# A minibinder against Colletotrichum ribonuclease T1

The binder covered a surface of Colletotrichum ribonuclease T1 made mostly of loops, together with a glutamate and an arginine from the strands. These loops presented serines and glycines alongside aromatic and basic side chains.

Target sequence: MHLVVVIIAALSLTVQASPRHGRFRIMARANDTEIACGANVYSLTSVRSAADAACQHVEAGTTAGSSSYPHTYRNQEGFNFDGVAGPFVEFPMKTNGVYKGGKPGADRVIINKKCDLAGQITHSGAQGNAFVGCEGTD

Starting binder, 67 residues: RPLSPYEVLVTDDNIDEAAHFAMERNPEYAGIEDDEEYFRAYRAYRARMRRYYERHGGVTRVPTDLP

Here is the predicted structure of the unmutated complex.
Amino acid sequence: MHLVVVIIAALSLTVQASPRHGRFRIMARANDTEIACGANVYSLTSVRSAADAACQHVEAGTTAGSSSYPHTYRNQEGFNFDGVAGPFVEFPMKTNGVYKGGKPGADRVIINKKCDLAGQITHSGAQGNAFVGCEGTD
Amino acid sequence: RPLSPYEVLVTDDNIDEAAHFAMERNPEYAGIEDDEEYFRAYRAYRARMRRYYERHGGVTRVPTDLP
């Protein structure tokens, strides 16, 4: 808790988001507010938006557009997901907005059936068609 | 043996994902931009992949260039 110190959050409020902000903000970017899946970078807000869309589909029993997403993810790769328990579903993450159908691309958000965010995984950098964790998912 | 670039690993649990992965790397399908056309092709491709998988006794290595 303190650690996150919300430095980030709290400091935003002391911020004098003053003109001098630029350098410091850049230094904090990747570790605090964004994750990378291969070459694609996602803000935590984008990850949360994808997870919320997946959750809405799970609750409604629907999928995005003509797609099969979300659908069950069985965790063959054995991710720990910070101890979040399954069953899991996977839903595409896209850099251009919330997935609404179309080609899924390489990146996924993973939630459980209770809509807890478990992690983010990608085919980028994996062997063959397996998944590896995006930054921060083990 | 390692998977070649022209193979995907297919299991009963991953075939939906494996079919997308294979199609996105296949020039015949990778250029499809219309979502309805893509998912129509996907369902047909997934059915062929499943048939291949079943005919080969549950073989886990499936060629990406299924007809």

All structures and binding effects described here were computed rather than measured. A script chose the replacements, and each candidate was built from and compared with the current lead, initially the starting binder.

## Helix 2 and the target's serine and glycine loops

Under the first candidate, E36G with Y38I, interaction with the target was predicted to be disfavoured. In binder helix 2, Glu36 had grazed target Ser66 and Tyr38 had rested against target Lys103. The candidate could not be placed reliably on the target, and the effects of the two replacements could not be separated.

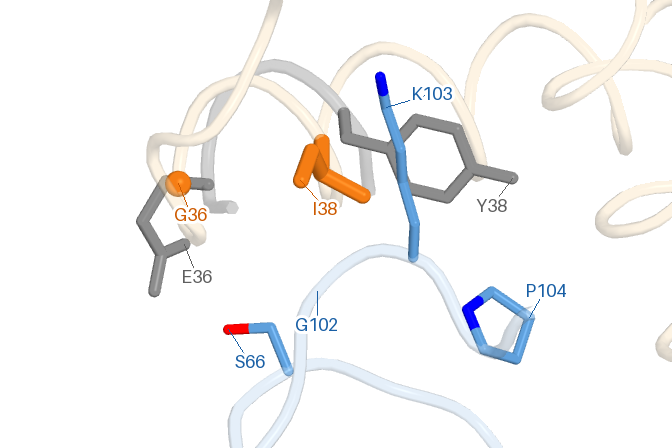
Y38I and E36G, with old side chains gray, new ones orange, and target Ser66, Gly102, Lys103 and Pro104 blue. The close-ups each come from a single predicted structure, whose polar contacts are dashed; a bond that most other predictions lack is treated as absent in the text.

If F39E were made, binding would probably be improved, according to the model. Binder Phe39 in helix 2 had lain against target Ser66, Ser67 and Gly102. Glutamate kept those contacts, reached target Gly101 and hydrogen-bonded to the backbone of Ser66 and Gly102, while binder Tyr38 gained contact with target Gly102 and Pro104. Exposed backbone plausibly suited a hydrogen-bond acceptor better than a phenyl ring. F39E was carried forward.

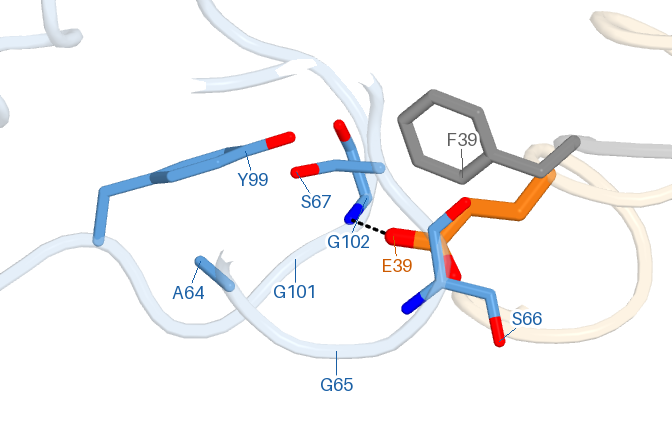
F39E beside target Ser66, Ser67, Gly101 and Gly102.

In the candidate with D13N and Y38V, predicted recognition of the target was far poorer than in the current lead. Binder loop residue Asp13 had made a salt bridge with target Arg74 and a hydrogen bond to target Gln76. Asparagine removed that charge and valine removed the binder's Tyr38 ring. Either loss could have mattered, but no dependable bound structure emerged.

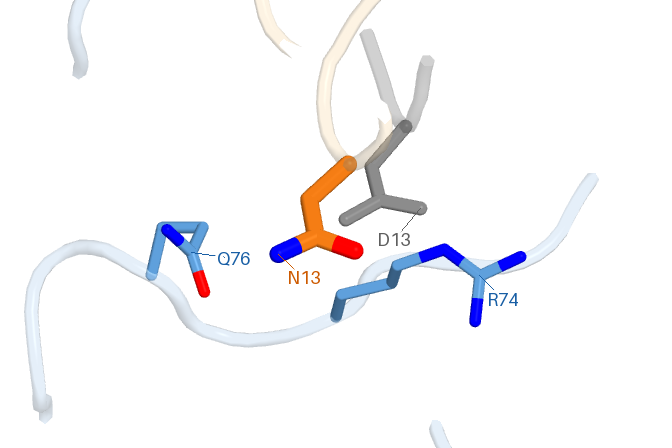
D13N beside target Arg74 and Gln76.

Incorporating Y52E was predicted to reduce affinity sharply. Neither side chain at this helix 2 position touched the target consistently, although binder Phe21 lost contact with target His123. The tyrosine may have supported the binder's own fold.

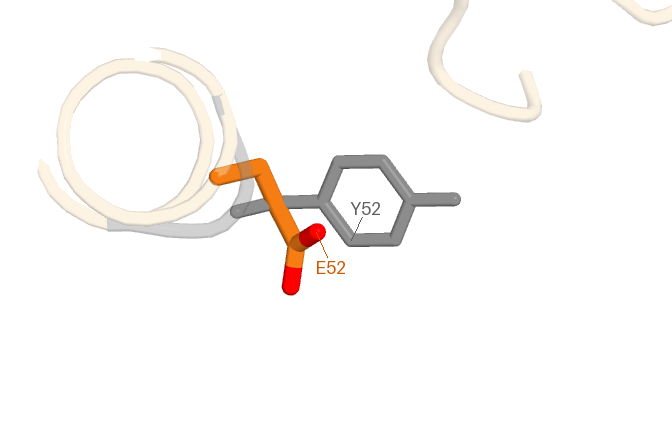
Y52E, with no target residue near enough to draw.

## Helix 1 and the patch around target His123

When H20L and F21Y were modeled together in helix 1, the complex was strongly destabilized. Binder Leu20 kept the histidine's contact with target Pro104 but lost target Tyr69. Binder Tyr21 still met target Gly128 and Asn129 but no longer His123, and the backbone hydrogen bond from binder Ala30 to target Lys103 disappeared. Both replacements gave up an aromatic partner, so either could have contributed.

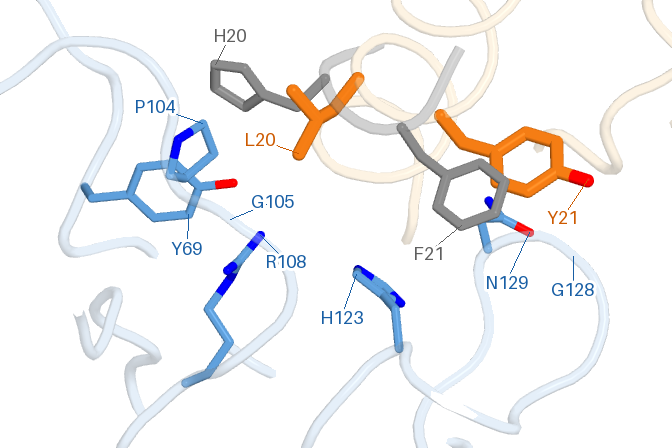
H20L and F21Y among target Tyr69, Pro104, His123, Gly128 and Asn129.

For predicted binding, F21D was highly detrimental. Aspartate retained only target Asn129 from the phenylalanine's partners. Binder Glu17 also lost its close fit against target His123 and Phe131, and binder Val8 left target Asn129. A short, charged side chain apparently could not cover this patch as the ring had.

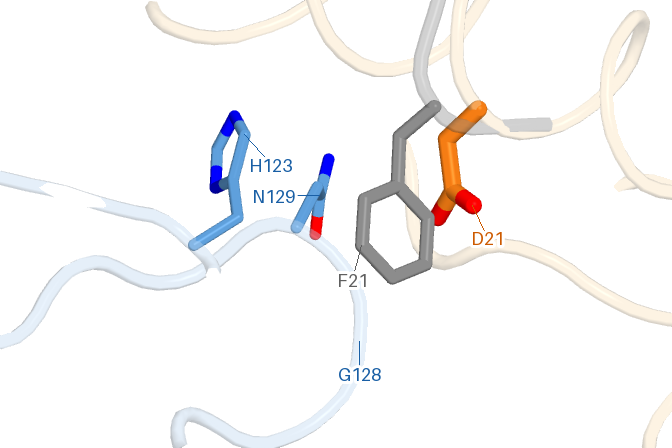
F21D beside target His123, Gly128 and Asn129.

Under the candidate pairing F21T with E39W, interaction was predicted to be heavily disfavoured. Binder Thr21 likewise reached only target Asn129. Binder Trp39 traded the glutamate's hydrogen bonds for one to the backbone of target Gly101. The result fitted a need for the Phe21 ring, though the tryptophan may have shared the cost.

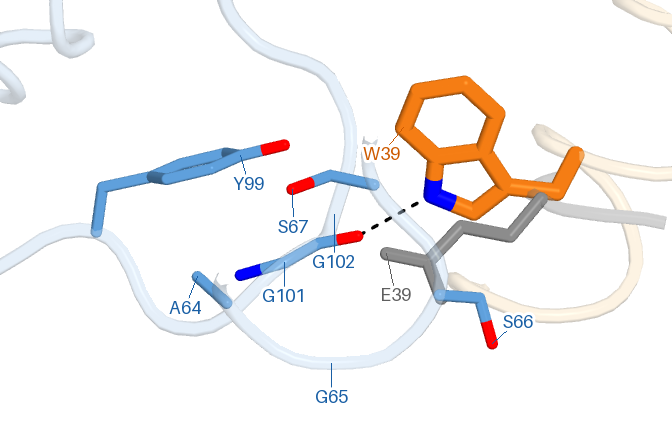
E39W beside target Ser66, Ser67, Gly101 and Gly102.

## The start of helix 1 and its preceding loop

If N14Y were made, binding would be expected to suffer. Both asparagine and tyrosine at this binder loop position only brushed target Asn129. However, binder strand 1 lost its hold on that residue, both the Val8 contact and the Leu9 backbone hydrogen bond, suggesting that the larger side chain displaced the strand.

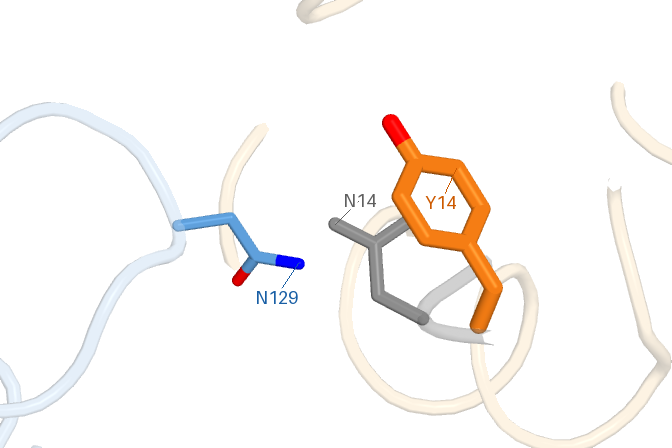
N14Y near target Asn129.

In the N14D candidate, computed recognition was much poorer than in the current lead. Aspartate kept the asparagine's size while adding a negative charge, but without a reliable bound arrangement the contacts offered no explanation.

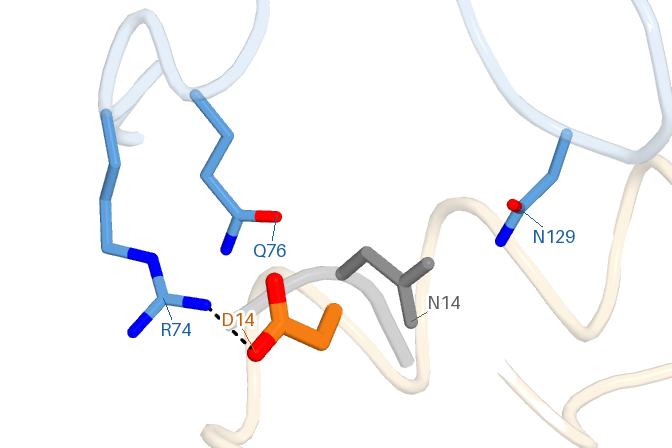
N14D near target Arg74, Gln76 and Asn129.

Incorporating D16L was predicted to boost affinity. Binder Asp16 in helix 1 had scarcely reached target Ser68 and His71, whereas leucine settled against both. Its nonpolar surface probably fitted the histidine ring without the cost of stripping water from a carboxylate. D16L joined F39E in the current lead.

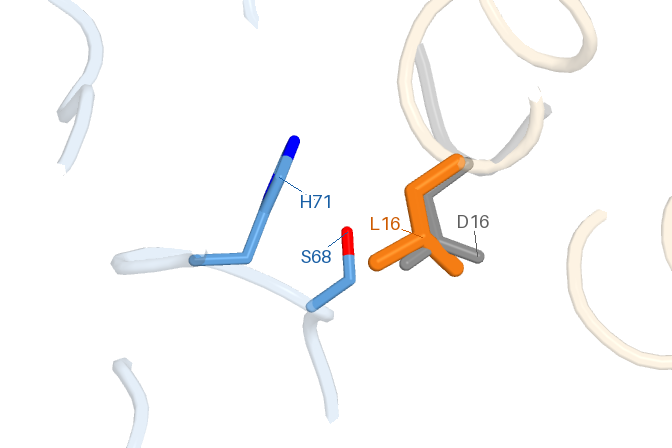
D16L beside target Ser68 and His71.

## Helix 2 and the loop facing target Lys103

When Y38L was modeled, the complex was greatly destabilized. Leucine kept contact with target Gly102 and Lys103 but missed Pro104. Hydrogen bonds from binder Ile32 to target Lys103 and from binder Glu39 to target Ser66 also vanished. The broad tyrosine ring seemed both to cover the target loop and to position its neighbours.

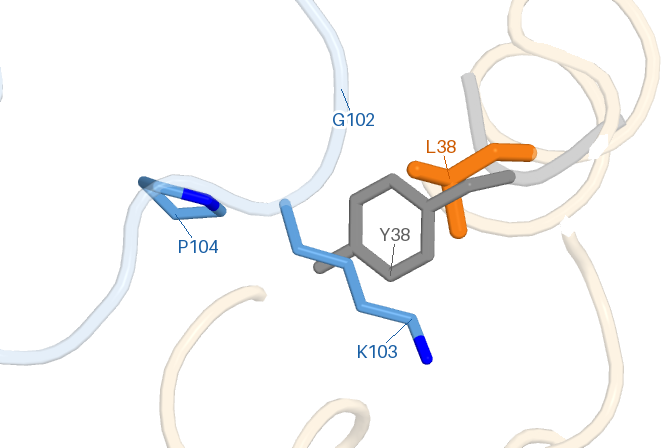
Y38L beside target Gly102, Lys103 and Pro104.

For binding to the target, Y45I was predicted to be detrimental. This helix 2 position made no lasting target contact before or after, and binder Glu33 even gained a salt bridge with target Lys103. The contacts did not account for the decline.

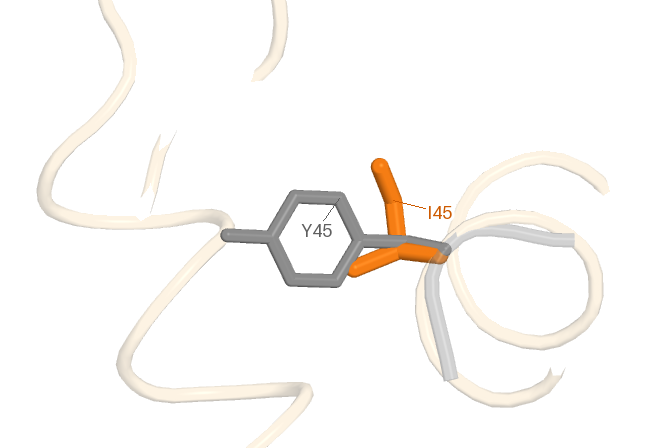
Y45I, with no target residue close enough to show.

Under the I32A candidate, the computed interaction was essentially unaffected. Binder loop positions 30 and 32 both lost their backbone hydrogen bonds to target Lys103, which suggested that those bonds contributed little. The current lead kept Ile32.

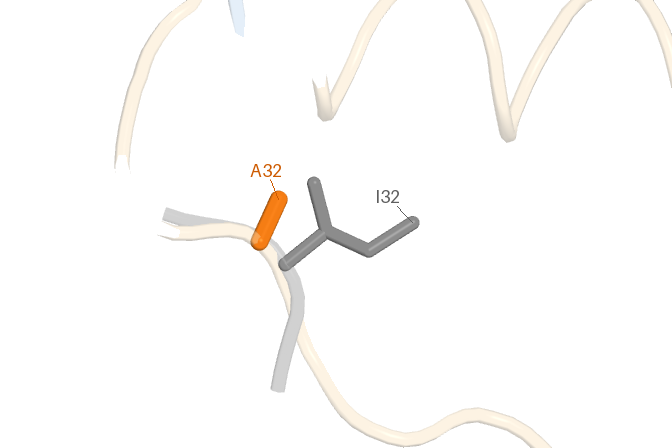
I32A, with no target residue within drawing distance.

## Target Arg74, Arg108 and the loop around Asn129

If D13R were made, predicted binding would be compromised. Arginine still touched target Arg74, but the aspartate's salt bridge gave way to two neighbouring positive charges. Repulsion in place of attraction was the likely cause.

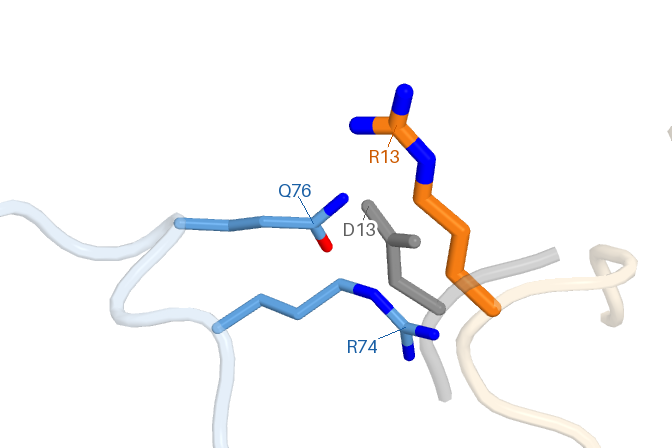
D13R beside target Arg74 and Gln76.

In the N14H candidate, modeled recognition was poorer than in the current lead. Histidine, too, only skimmed target Asn129. As with tyrosine, binder Val8 and Leu9 let go of that residue, and here binder Phe21 also lost target His123. Binder Asn14 may have maintained a loop shape that none of its tested replacements preserved.

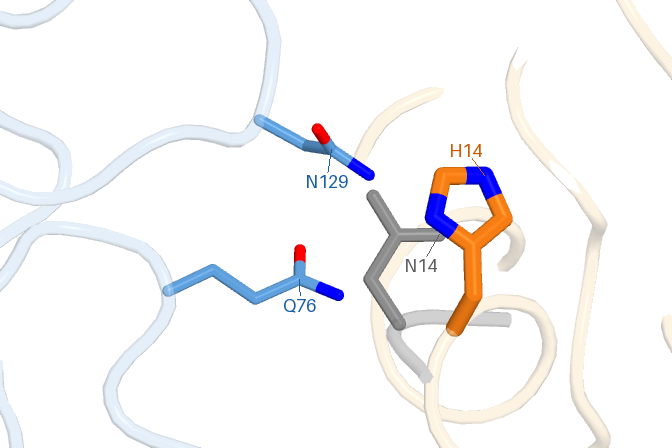
N14H near target Gln76 and Asn129.

Incorporating E17R was predicted to reduce affinity. Binder Glu17 in helix 1 had hydrogen-bonded to target Tyr69 and His123 and formed a salt bridge with target Arg108, despite lying near target Glu90. Arginine gave up that network for a salt bridge with target Glu77, and binder Val8 and Leu9 lost target Asn129. The acid's network apparently outweighed its unfavourable acidic neighbour.

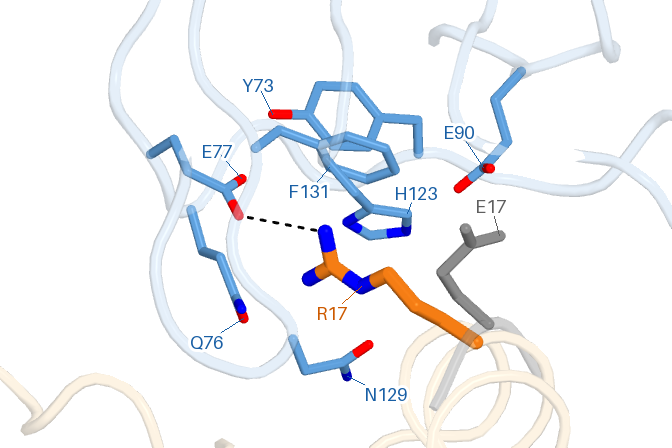
E17R among target Glu77, Glu90, His123, Asn129 and Phe131.

When F21S and D35L were modeled together, the complex was severely destabilized. Binder Ser21 only just reached target His123 and Asn129. In helix 2, Leu35 kept the aspartate's contact with target Gly101 but lost Gly102. Removing the Phe21 ring was again a plausible cause, although this pair did not isolate it.

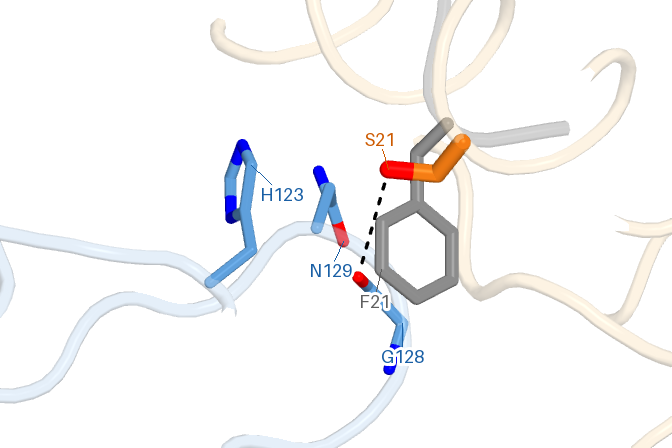
F21S beside target His123, Gly128 and Asn129.

For predicted binding, L3Q with E17D was beneficial. Binder loop residue Leu3 had hardly met target Gly128 and Asn129, whereas glutamine lay against the former and hydrogen-bonded to the latter. Binder Asp17 no longer pressed against target His123 but preserved the hydrogen bonds to Tyr69 and His123 and the salt bridge with Arg108. Binder Tyr38 and Glu39 shed some contacts. The added polar contact, the shorter acid or both may have helped, and both replacements were kept.

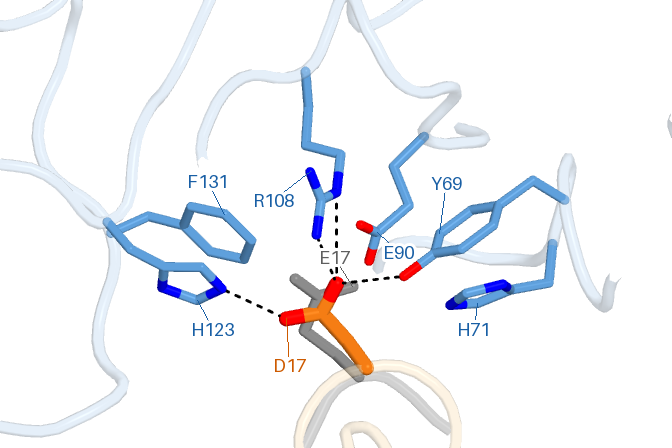
E17D among target Tyr69, Glu90, Arg108, His123 and Phe131.

## The whole interface

The best design combined L3Q, D16L, E17D and F39E, and was predicted to bind far better than the starting binder, with a confidently modeled interface.

Final sequence: RPQSPYEVLVTDDNILDAAHFAMERNPEYAGIEDDEEYERAYRAYRARMRRYYERHGGVTRVPTDLP

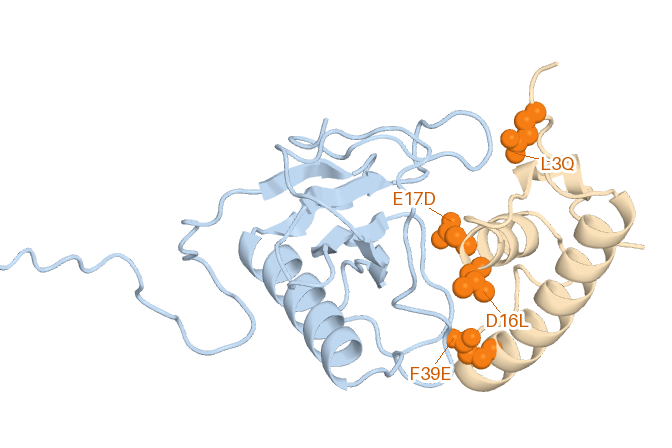
The final complex, with the target pale blue, the binder pale orange and side chains that differ from the start as orange spheres.

The predictions favoured acidic side chains at binder position 13 for target Arg74, at 17 for target Tyr69, Arg108 and His123, and at 39 for the target backbone around Gly102. They favoured phenylalanine at 21 against target His123, Gly128 and Asn129, tyrosine at 38 against target Gly102 and Lys103, and leucine at 16 against target Ser68 and His71. Glutamine at 3 and aspartate at 17 were supported only as a pair.

The predictions argued against arginine at binder positions 13 and 17, and against small or non-aromatic side chains at 21 and 38. They also favoured retaining binder Asn14, Tyr45 and Tyr52, where every tested replacement lowered predicted binding despite little or no direct contact with the target.